The target is a bacterial L-2-amino-thiazoline-4-carboxylic acid hydrolase, with the sequence MSIFEKIDKADLKELLIKNWMTHDAMWLYHCVNECGIDKMNTINQAAVKSMASIEIQRIRKLLGIPKDKKIETIEELMAIMETAMEIVKGDFMDFTYSATPEGVLSWKWNKCFAYDGIKSLGLLDDYKCGILIRINSWLDTLGIKYEITPVIDKCIMHTKGRCEGEYRIFL

The starting design is a 78-residue minibinder, with the sequence MELIRPFDFLSKDGTGDLDALFKDDDGNEVFLDADFEYDRDTNDLHVYFDEEYRDQAEVVQEYYEREGYTVHLHVVDR

In silico complex, binder last:
Amino acid sequence: MSIFEKIDKADLKELLIKNWMTHDAMWLYHCVNECGIDKMNTINQAAVKSMASIEIQRIRKLLGIPKDKKIETIEELMAIMETAMEIVKGDFMDFTYSATPEGVLSWKWNKCFAYDGIKSLGLLDDYKCGILIRINSWLDTLGIKYEITPVIDKCIMHTKGRCEGEYRIFL
Amino acid sequence: MELIRPFDFLSKDGTGDLDALFKDDDGNEVFLDADFEYDRDTNDLHVYFDEEYRDQAEVVQEYYEREGYTVHLHVVDR
């Protein structure tokens, strides 16, 4: 009997997300060991930006949305963003978000896998966020003008004590 | 033995996997393969592991106790 016949789709997805997050964590750890935190930040943010651009295009295709279709409403944007969030979220992750008709997308991470891992390495003071870089790259690739508050640099969970904020979307 | 990173994959129902990476005194990577049960009503964290992982489990216990959990170690035959 095939593994696909033995395991529920949701459980298989969860395993794949765990493996992806473990891959990122071990890659990050070994990058720091080989070339230091500054080089790792550069590599990580570049890799995330590139991957996210490809990723959101794949999700747009999944939804049947033509590459050249302009996103004109918050509803159209959130249909794509919500699908992306659903696909990438593991059950062990704890984040929430909501959008207003006026184009304010509020977000909060209650538990961040990257924060936990960088904290255990003792590197929070120097680590630069890769998570919100992914979201920014989704929006950039979709051609969306936005402002994010707070400004993203270091880890917000570390610098502000909680990882929350908003995007102001301009369509 | 030094804990490098825990991988706590706790599901919302309070069960899940605990993997963890360590470095021994010789610089070699050592792993823990264990299961978690978390009771959020009591803040009790239960760790189930094979006896061969006892040293690793004790280091992990210390880590999670500093994070505010009450940790219980359970040796199971795996």
């Amino acid at each position: 009997m095939s593994i696909f016949e033995k395991i529920d789709k949701a459980d298989l997805k969860e395993l794949l997300i765990k493996n992806w997050m473990t891959h990122d964590a071990m890659w990050l750890y070994h990058c720091v060991n080989e070339c230091g935190i500054d080089k790792m930040n550069t590599i990580n943010q570049a890799a995330v930006k590139s991957m996210a651009s490809i990723e959101i295009q794949r999700i747009r295709k999944l939804l049947g949305i033509p590459k050249d279709k302009k996103i004109e409403t918050i509803e159209e944007l959130m249909a794509i963003m919500e699908t992306a969030m659903e696909i990438v979220k593991g059950d062990f992750m704890d984040f929430t978000y909501s959008a207003t008709p006026e184009g304010v997308l509020s977000w909060k991470w209650n538990k961040c896998f990257a924060y936990d891992g960088i904290k255990s390495l003792g590197l929070l003071d120097d680590y630069k966020c890769g998570i919100l870089i992914r979201i920014n790259s989704w929006l950039d690739t979709l051609g969306i003008k936005y402002e994010i508050t707070p400004v993203i640099d270091k880890c917000i969970m570390h610098t502000k004590g909680r990882c929350e904020g908003e995007y102001r979307i301009f369509l | 033995m030094e804990l490098i990173r825990p991988f706590d994959f706790l599901s919302k129902d309070g069960t899940g996997d605990l993997d963890a990476l360590f470095k021994d005194d010789d610089g070699n990577e050592v792993f823990l393969d264990a299961d978690f049960e978390y009771d959020r009503d009591t803040n009790d964290l239960h760790v189930y592991f094979d006896e061969e992982y006892r040293d690793q489990a004790e280091v992990v216990q210390e880590y999670y106790e500093r994070e505010g959990y009450t940790v219980h170690l359970h040796v199971v035959d795996r």

The site is largely helical. The target's Ala25, Met26, Tyr29, Phe92 and Phe113 offer nonpolar surface, accompanied by polar and charged residues such as Lys18, His30, Lys111, Lys119 and Ser120. The binder meets it mainly with its first strand, supported by two other strands and a helix. All structures and effects described here come from computation, not experiment. Each variant is built on and compared with the reference, the best design up to that point.

The first variant combines Arg5Gly and Phe7Trp in the binder's first strand. Arg5 lies against the target's Ala25, Phe113 and Gly117 and hydrogen-bonds to the Phe113 backbone, while Phe7 contacts Thr22, Ala25, Met26 and Phe113. With both substitutions in place, the target is predicted to be engaged better, and this design becomes the reference. Gly5 makes no lasting contact, and Trp7 keeps the partners of Phe7. Elsewhere, the binder's Pro6 reaches Ser120, Ser11 reaches Asp91 and Leu10 forms a backbone hydrogen bond to Lys111, while Asp17 loses its salt bridge to Lys18. Removing the arginine may make room for the larger indole, but neither substitution can be credited alone.

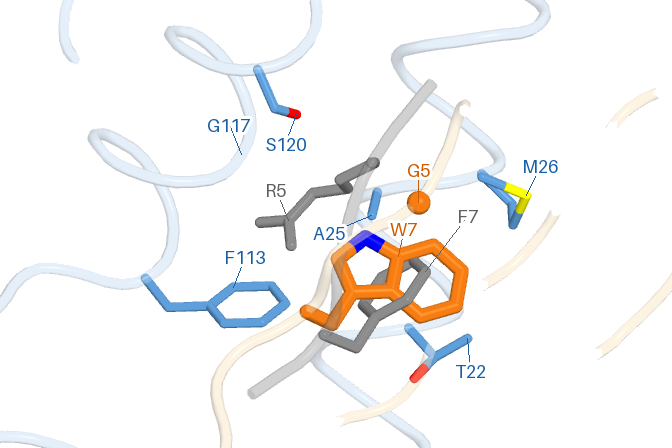
Phe7Trp and Arg5Gly near the target's Thr22, Ala25, Met26 and Phe113, with old side chains gray, new ones orange and target residues blue. Dashes in these pictures mark polar contacts in a single prediction; only those that persist from model to model count as bonds in the text.

Asp19Ser and Lys23Arg alter the second strand, where Asp19 grazes the target's Lys18, and Lys23 rests on Tyr29 and hydrogen-bonds to it. All told, the variant is expected to bind more weakly and is set aside. Ser19 has no persistent partner, and Arg23 keeps the hydrogen bond without the packing. The binder's Asp17 regains its salt bridge, but Trp7 leaves Thr22, and Asp8 and Leu10 loosen from Lys111. The cost may lie in this disturbance of the first strand.

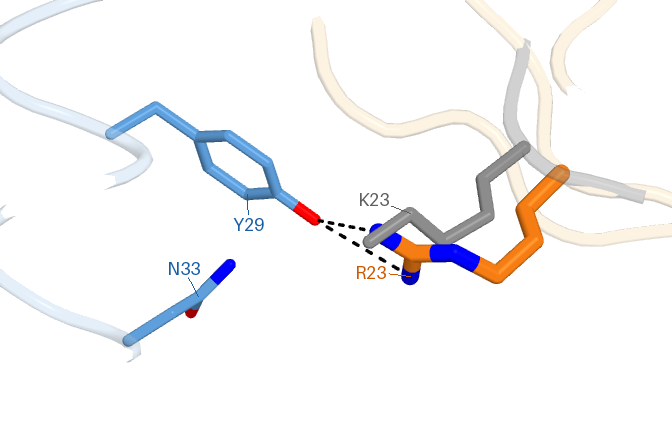
Lys23Arg beside the target's Tyr29 and Asn33.

Phe9Tyr is paired with Asp17Asn. The binder's Phe9 sits among the target's Lys18, Phe92 and Phe113, and Asp17 only brushes Lys18. The pair appears detrimental to predicted binding and is not kept. Tyr9 adds a hydrogen bond to Thr22, Asn17 forms one to Lys18, and Lys12 gains a salt bridge to Asp94, yet the same first-strand contacts with Thr22 and Lys111 are lost. The new bonds may not repay the cost of taking polar groups out of water.

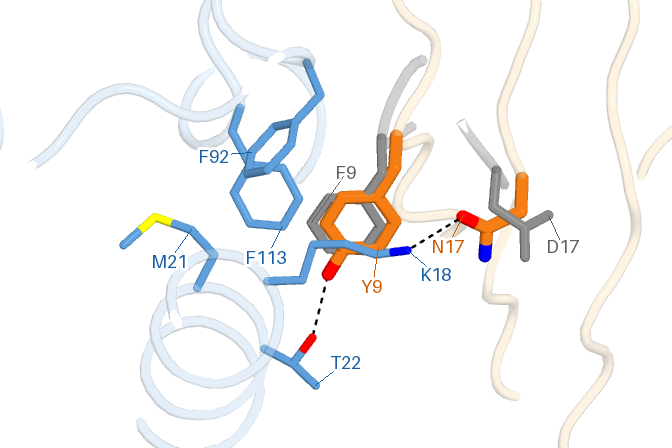
Phe9Tyr and Asp17Asn with the target's Lys18, Thr22, Phe92 and Phe113.

Lys12Met and Leu21Ile change a loop residue that lies against the target's Asp94 and a second-strand residue that lies against Met26. Carrying both, the binder is predicted to bind far worse, and the reference stands. The variant cannot be placed reliably on the target, so its contacts offer no explanation. Either losing a positive charge beside an aspartate or moving a side-chain branch closer to the backbone could be responsible.

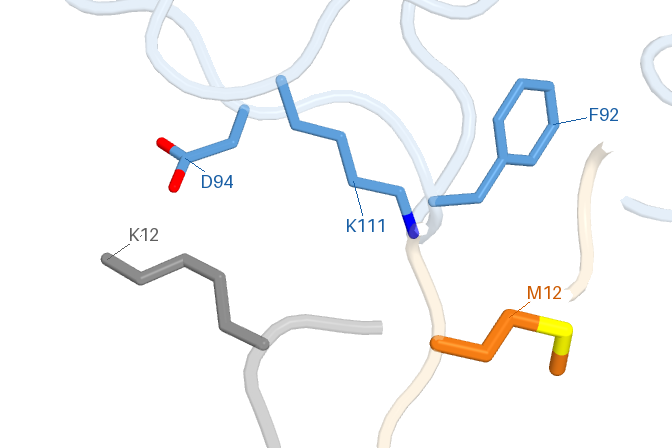
Lys12Met, overlaid on the reference's pose, near the target's Phe92, Asp94 and Lys111.

Asp8Asn and Leu10Ala both affect partners of the target's Lys111, which Asp8 holds through a salt bridge and Leu10 through a backbone hydrogen bond. With these in place, modelled engagement is much worse, and both are dropped. No dependable arrangement of the complex emerges. Alanine can make the same backbone bond, but it is smaller and less suited to a strand, so it may unsettle this segment just as the neighbouring charge is removed.

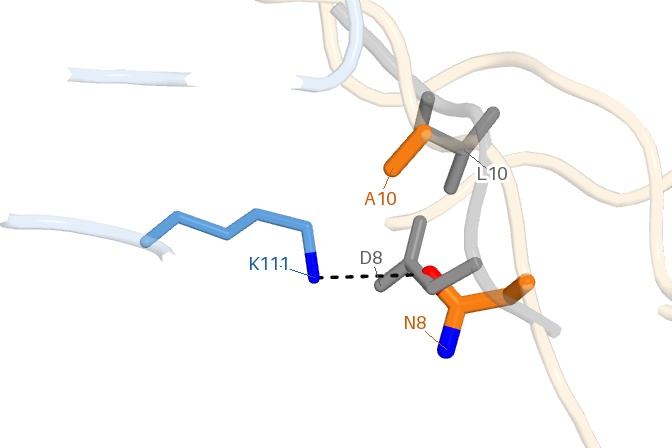
Asp8Asn and Leu10Ala beside the target's Lys111.

Pro6Val replaces a first-strand proline that rests against the target's Ser120. The variant is computed to bind more strongly and becomes the reference. Val6 keeps the packing and adds a backbone hydrogen bond to Ser120. Proline has no amide hydrogen to donate, whereas valine has one and favors strand geometry, which probably explains the gain. The binder's Trp7 exchanges Thr22 for Leu121, Leu21 reaches Tyr29 and Asp17 pairs with Lys18 again. The packing of Asp8 and the backbone bond of Leu10 at Lys111 disappear, so losing them need not be harmful.

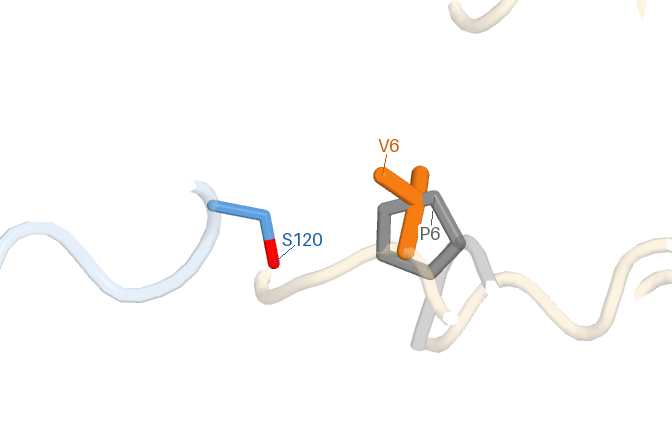
Pro6Val beside the target's Ser120.

Glu29Leu, in the binder's third strand, replaces a residue that hydrogen-bonds to the target's His30. It appears inconsequential for predicted binding and is not adopted. Leu29 only skims the target's Tyr29 and His30, suggesting that the original bond contributes little on balance.

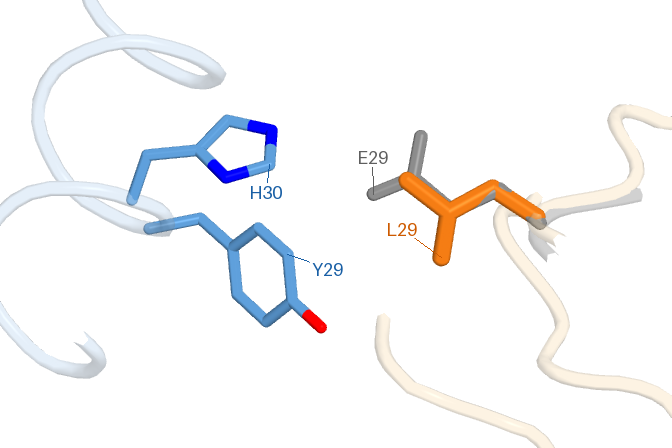
The binder's Glu29Leu near the target's Tyr29 and His30.

Lys23Gln alters a binder residue that by now has only marginal contact with the target's Tyr29. Carrying it, the binder is expected to bind like the reference, which is retained. Gln23 finds no steady partner, and so slight a contact is probably cheap to lose.

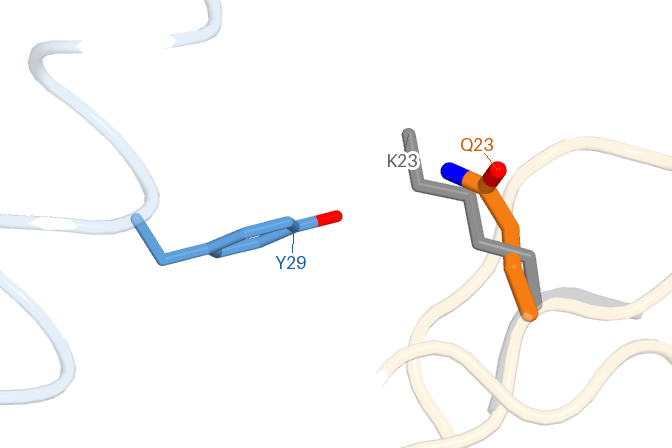
Lys23Gln near the target's Tyr29.

Lys12Arg and Glu29Tyr change the binder residues facing the target's Asp94 and His30, respectively. With the two in place, the target is engaged worse in the model, and neither is kept. Arg12 forms a salt bridge with Asp94, the new tyrosine lies against the target's Tyr29 and His30, and the binder's Leu21 recovers Met26. These contacts look favorable and do not account for the decline.

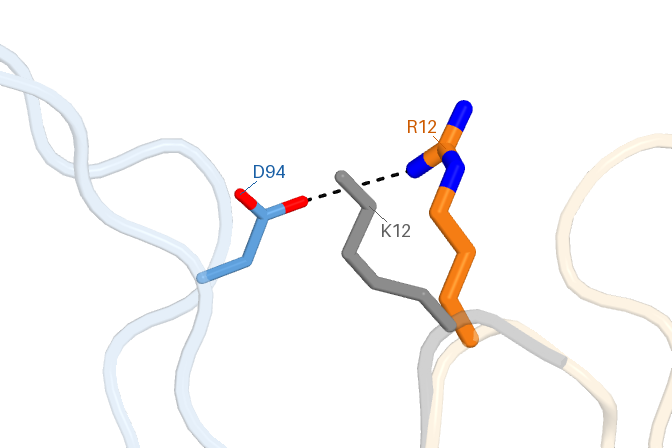
Lys12Arg beside the target's Asp94.

Asp17Glu lengthens the binder side chain that forms a salt bridge with the target's Lys18. All told, predicted binding is about the same, and Asp17 stays. Glu17 preserves the bridge, presumably because the flexible lysine accommodates either length.

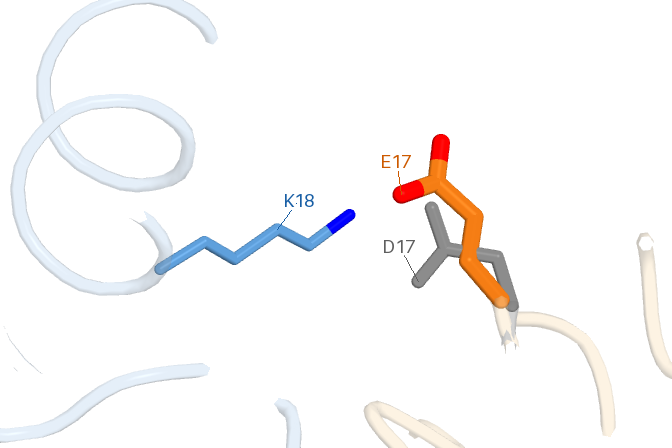
Asp17Glu beside the target's Lys18.

Phe9Ile and Glu29Asp replace the binder's ring among Lys18, Phe92 and Phe113 and shorten its link to His30. The combination appears severely detrimental to computed binding and is discarded. Ile9 keeps the same neighbours, and Asp29 loses the hydrogen bond. The binder's Trp7 gains Gly117, but Ser11 and Lys12 withdraw from Asp91 and Asp94. Since Glu29Leu gave up the His30 bond without evident cost, suspicion falls on isoleucine, which lacks a flat face to offer the target's phenylalanines. An effect of Asp29 cannot be excluded.

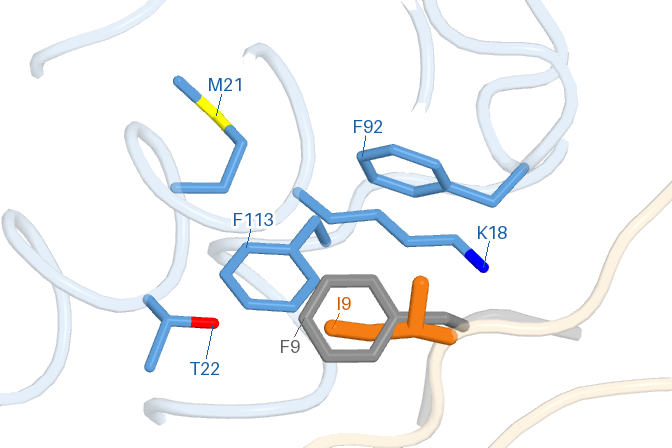
Phe9Ile among the target's Lys18, Met21, Phe92 and Phe113.

Tyr63His changes a residue in the binder's helix that leans on the target's Ser120. Carrying it, the binder is predicted to bind worse, so tyrosine remains. His63 makes no sustained contact, and its smaller, more polar ring probably fails to span the gap.

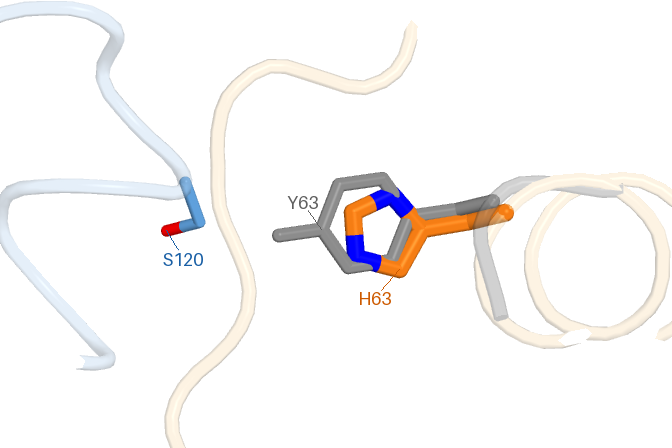
Tyr63His near the target's Ser120.

Asp8Asn now comes alone. The binder's Asp8 forms a salt bridge with Lys111 but also lies near the target's similarly charged Asp116. With asparagine in place, predicted engagement matches the reference, which is unchanged. Asn8 hydrogen-bonds to Lys111, and relief from repulsion may offset the weaker attraction. The earlier large loss therefore points to Leu10Ala or to the combination, although the reference has changed since then.

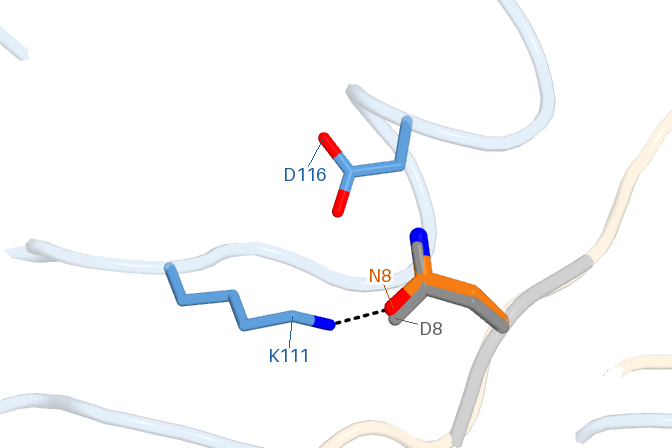
Asp8Asn with the target's Lys111 and Asp116.

Leu10Ile is combined with Glu29Leu. The binder's Leu10 lightly touches the target's Asp91, Phe92 and Lys111, and Glu29 bonds to His30. All told, the variant is expected to bind no differently and is not carried forward. Both new side chains make only glancing contact, while the binder's Ser11 and Lys12 form hydrogen bonds to Asp91 and Lys12 leaves Asp94. Isoleucine may be tolerated because, unlike alanine, it preserves bulk and suits a strand.

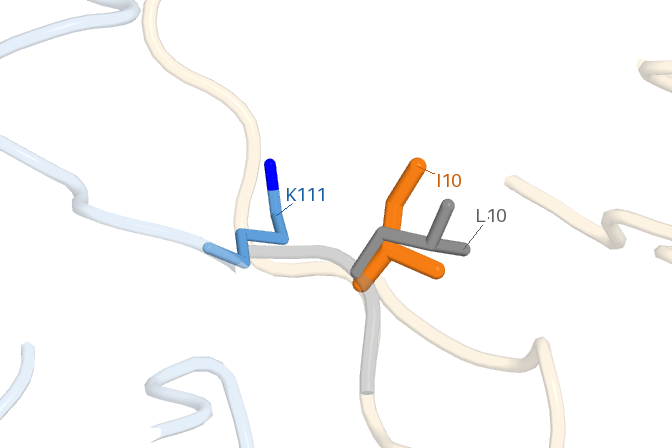
Leu10Ile near the target's Lys111.

Leu3Phe changes a residue early in the binder's first strand that has no regular contact with the target. It appears beneficial to predicted binding and is adopted. Phe3 just reaches Ser120, and Trp7 now also packs against Gly117. So faint a direct contact explains little, and the benefit may come from better seating of the strand.

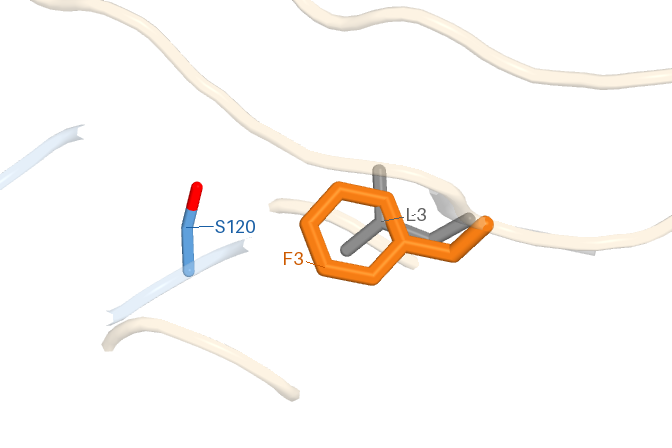
Leu3Phe near the target's Ser120.

The best design overall carries Leu3Phe, Arg5Gly, Pro6Val and Phe7Trp. It has a confidently modelled interface and is predicted to bind far better than the starting design. Its sequence is MEFIGVWDFLSKDGTGDLDALFKDDDGNEVFLDADFEYDRDTNDLHVYFDEEYRDQAEVVQEYYEREGYTVHLHVVDR

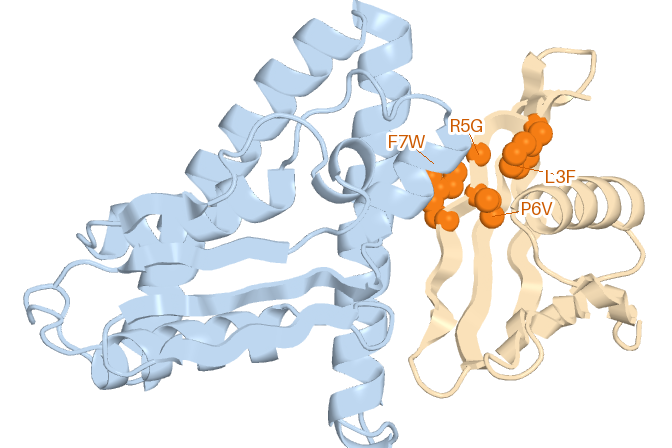
The final complex, with the target pale blue, the binder pale orange and side chains that differ from the start as orange spheres.

The predictions favor a binder whose first strand carries the interface. They prefer phenylalanine at position 3 and a strand-forming residue such as valine at 6, with its backbone bonded to the target's Ser120. Tryptophan at 7, introduced together with glycine at 5, covers Ala25, Met26, Phe113, Gly117 and Leu121. Phenylalanine at 9 against Phe92 and Phe113, a bulky aliphatic residue at 10 and tyrosine at 63 are worth keeping.

The polar contacts are more forgiving: the binder accepts aspartate or asparagine at 8, either acidic residue at 17, lysine or glutamine at 23, and glutamate or leucine at 29. The predictions argue against proline at 6 and histidine at 63 and, on the weaker evidence of paired substitutions, against replacing Phe9, Lys12 or Leu21 or shrinking Leu10. An added side-chain hydrogen bond or salt bridge is not in itself a sign of better predicted binding at this site.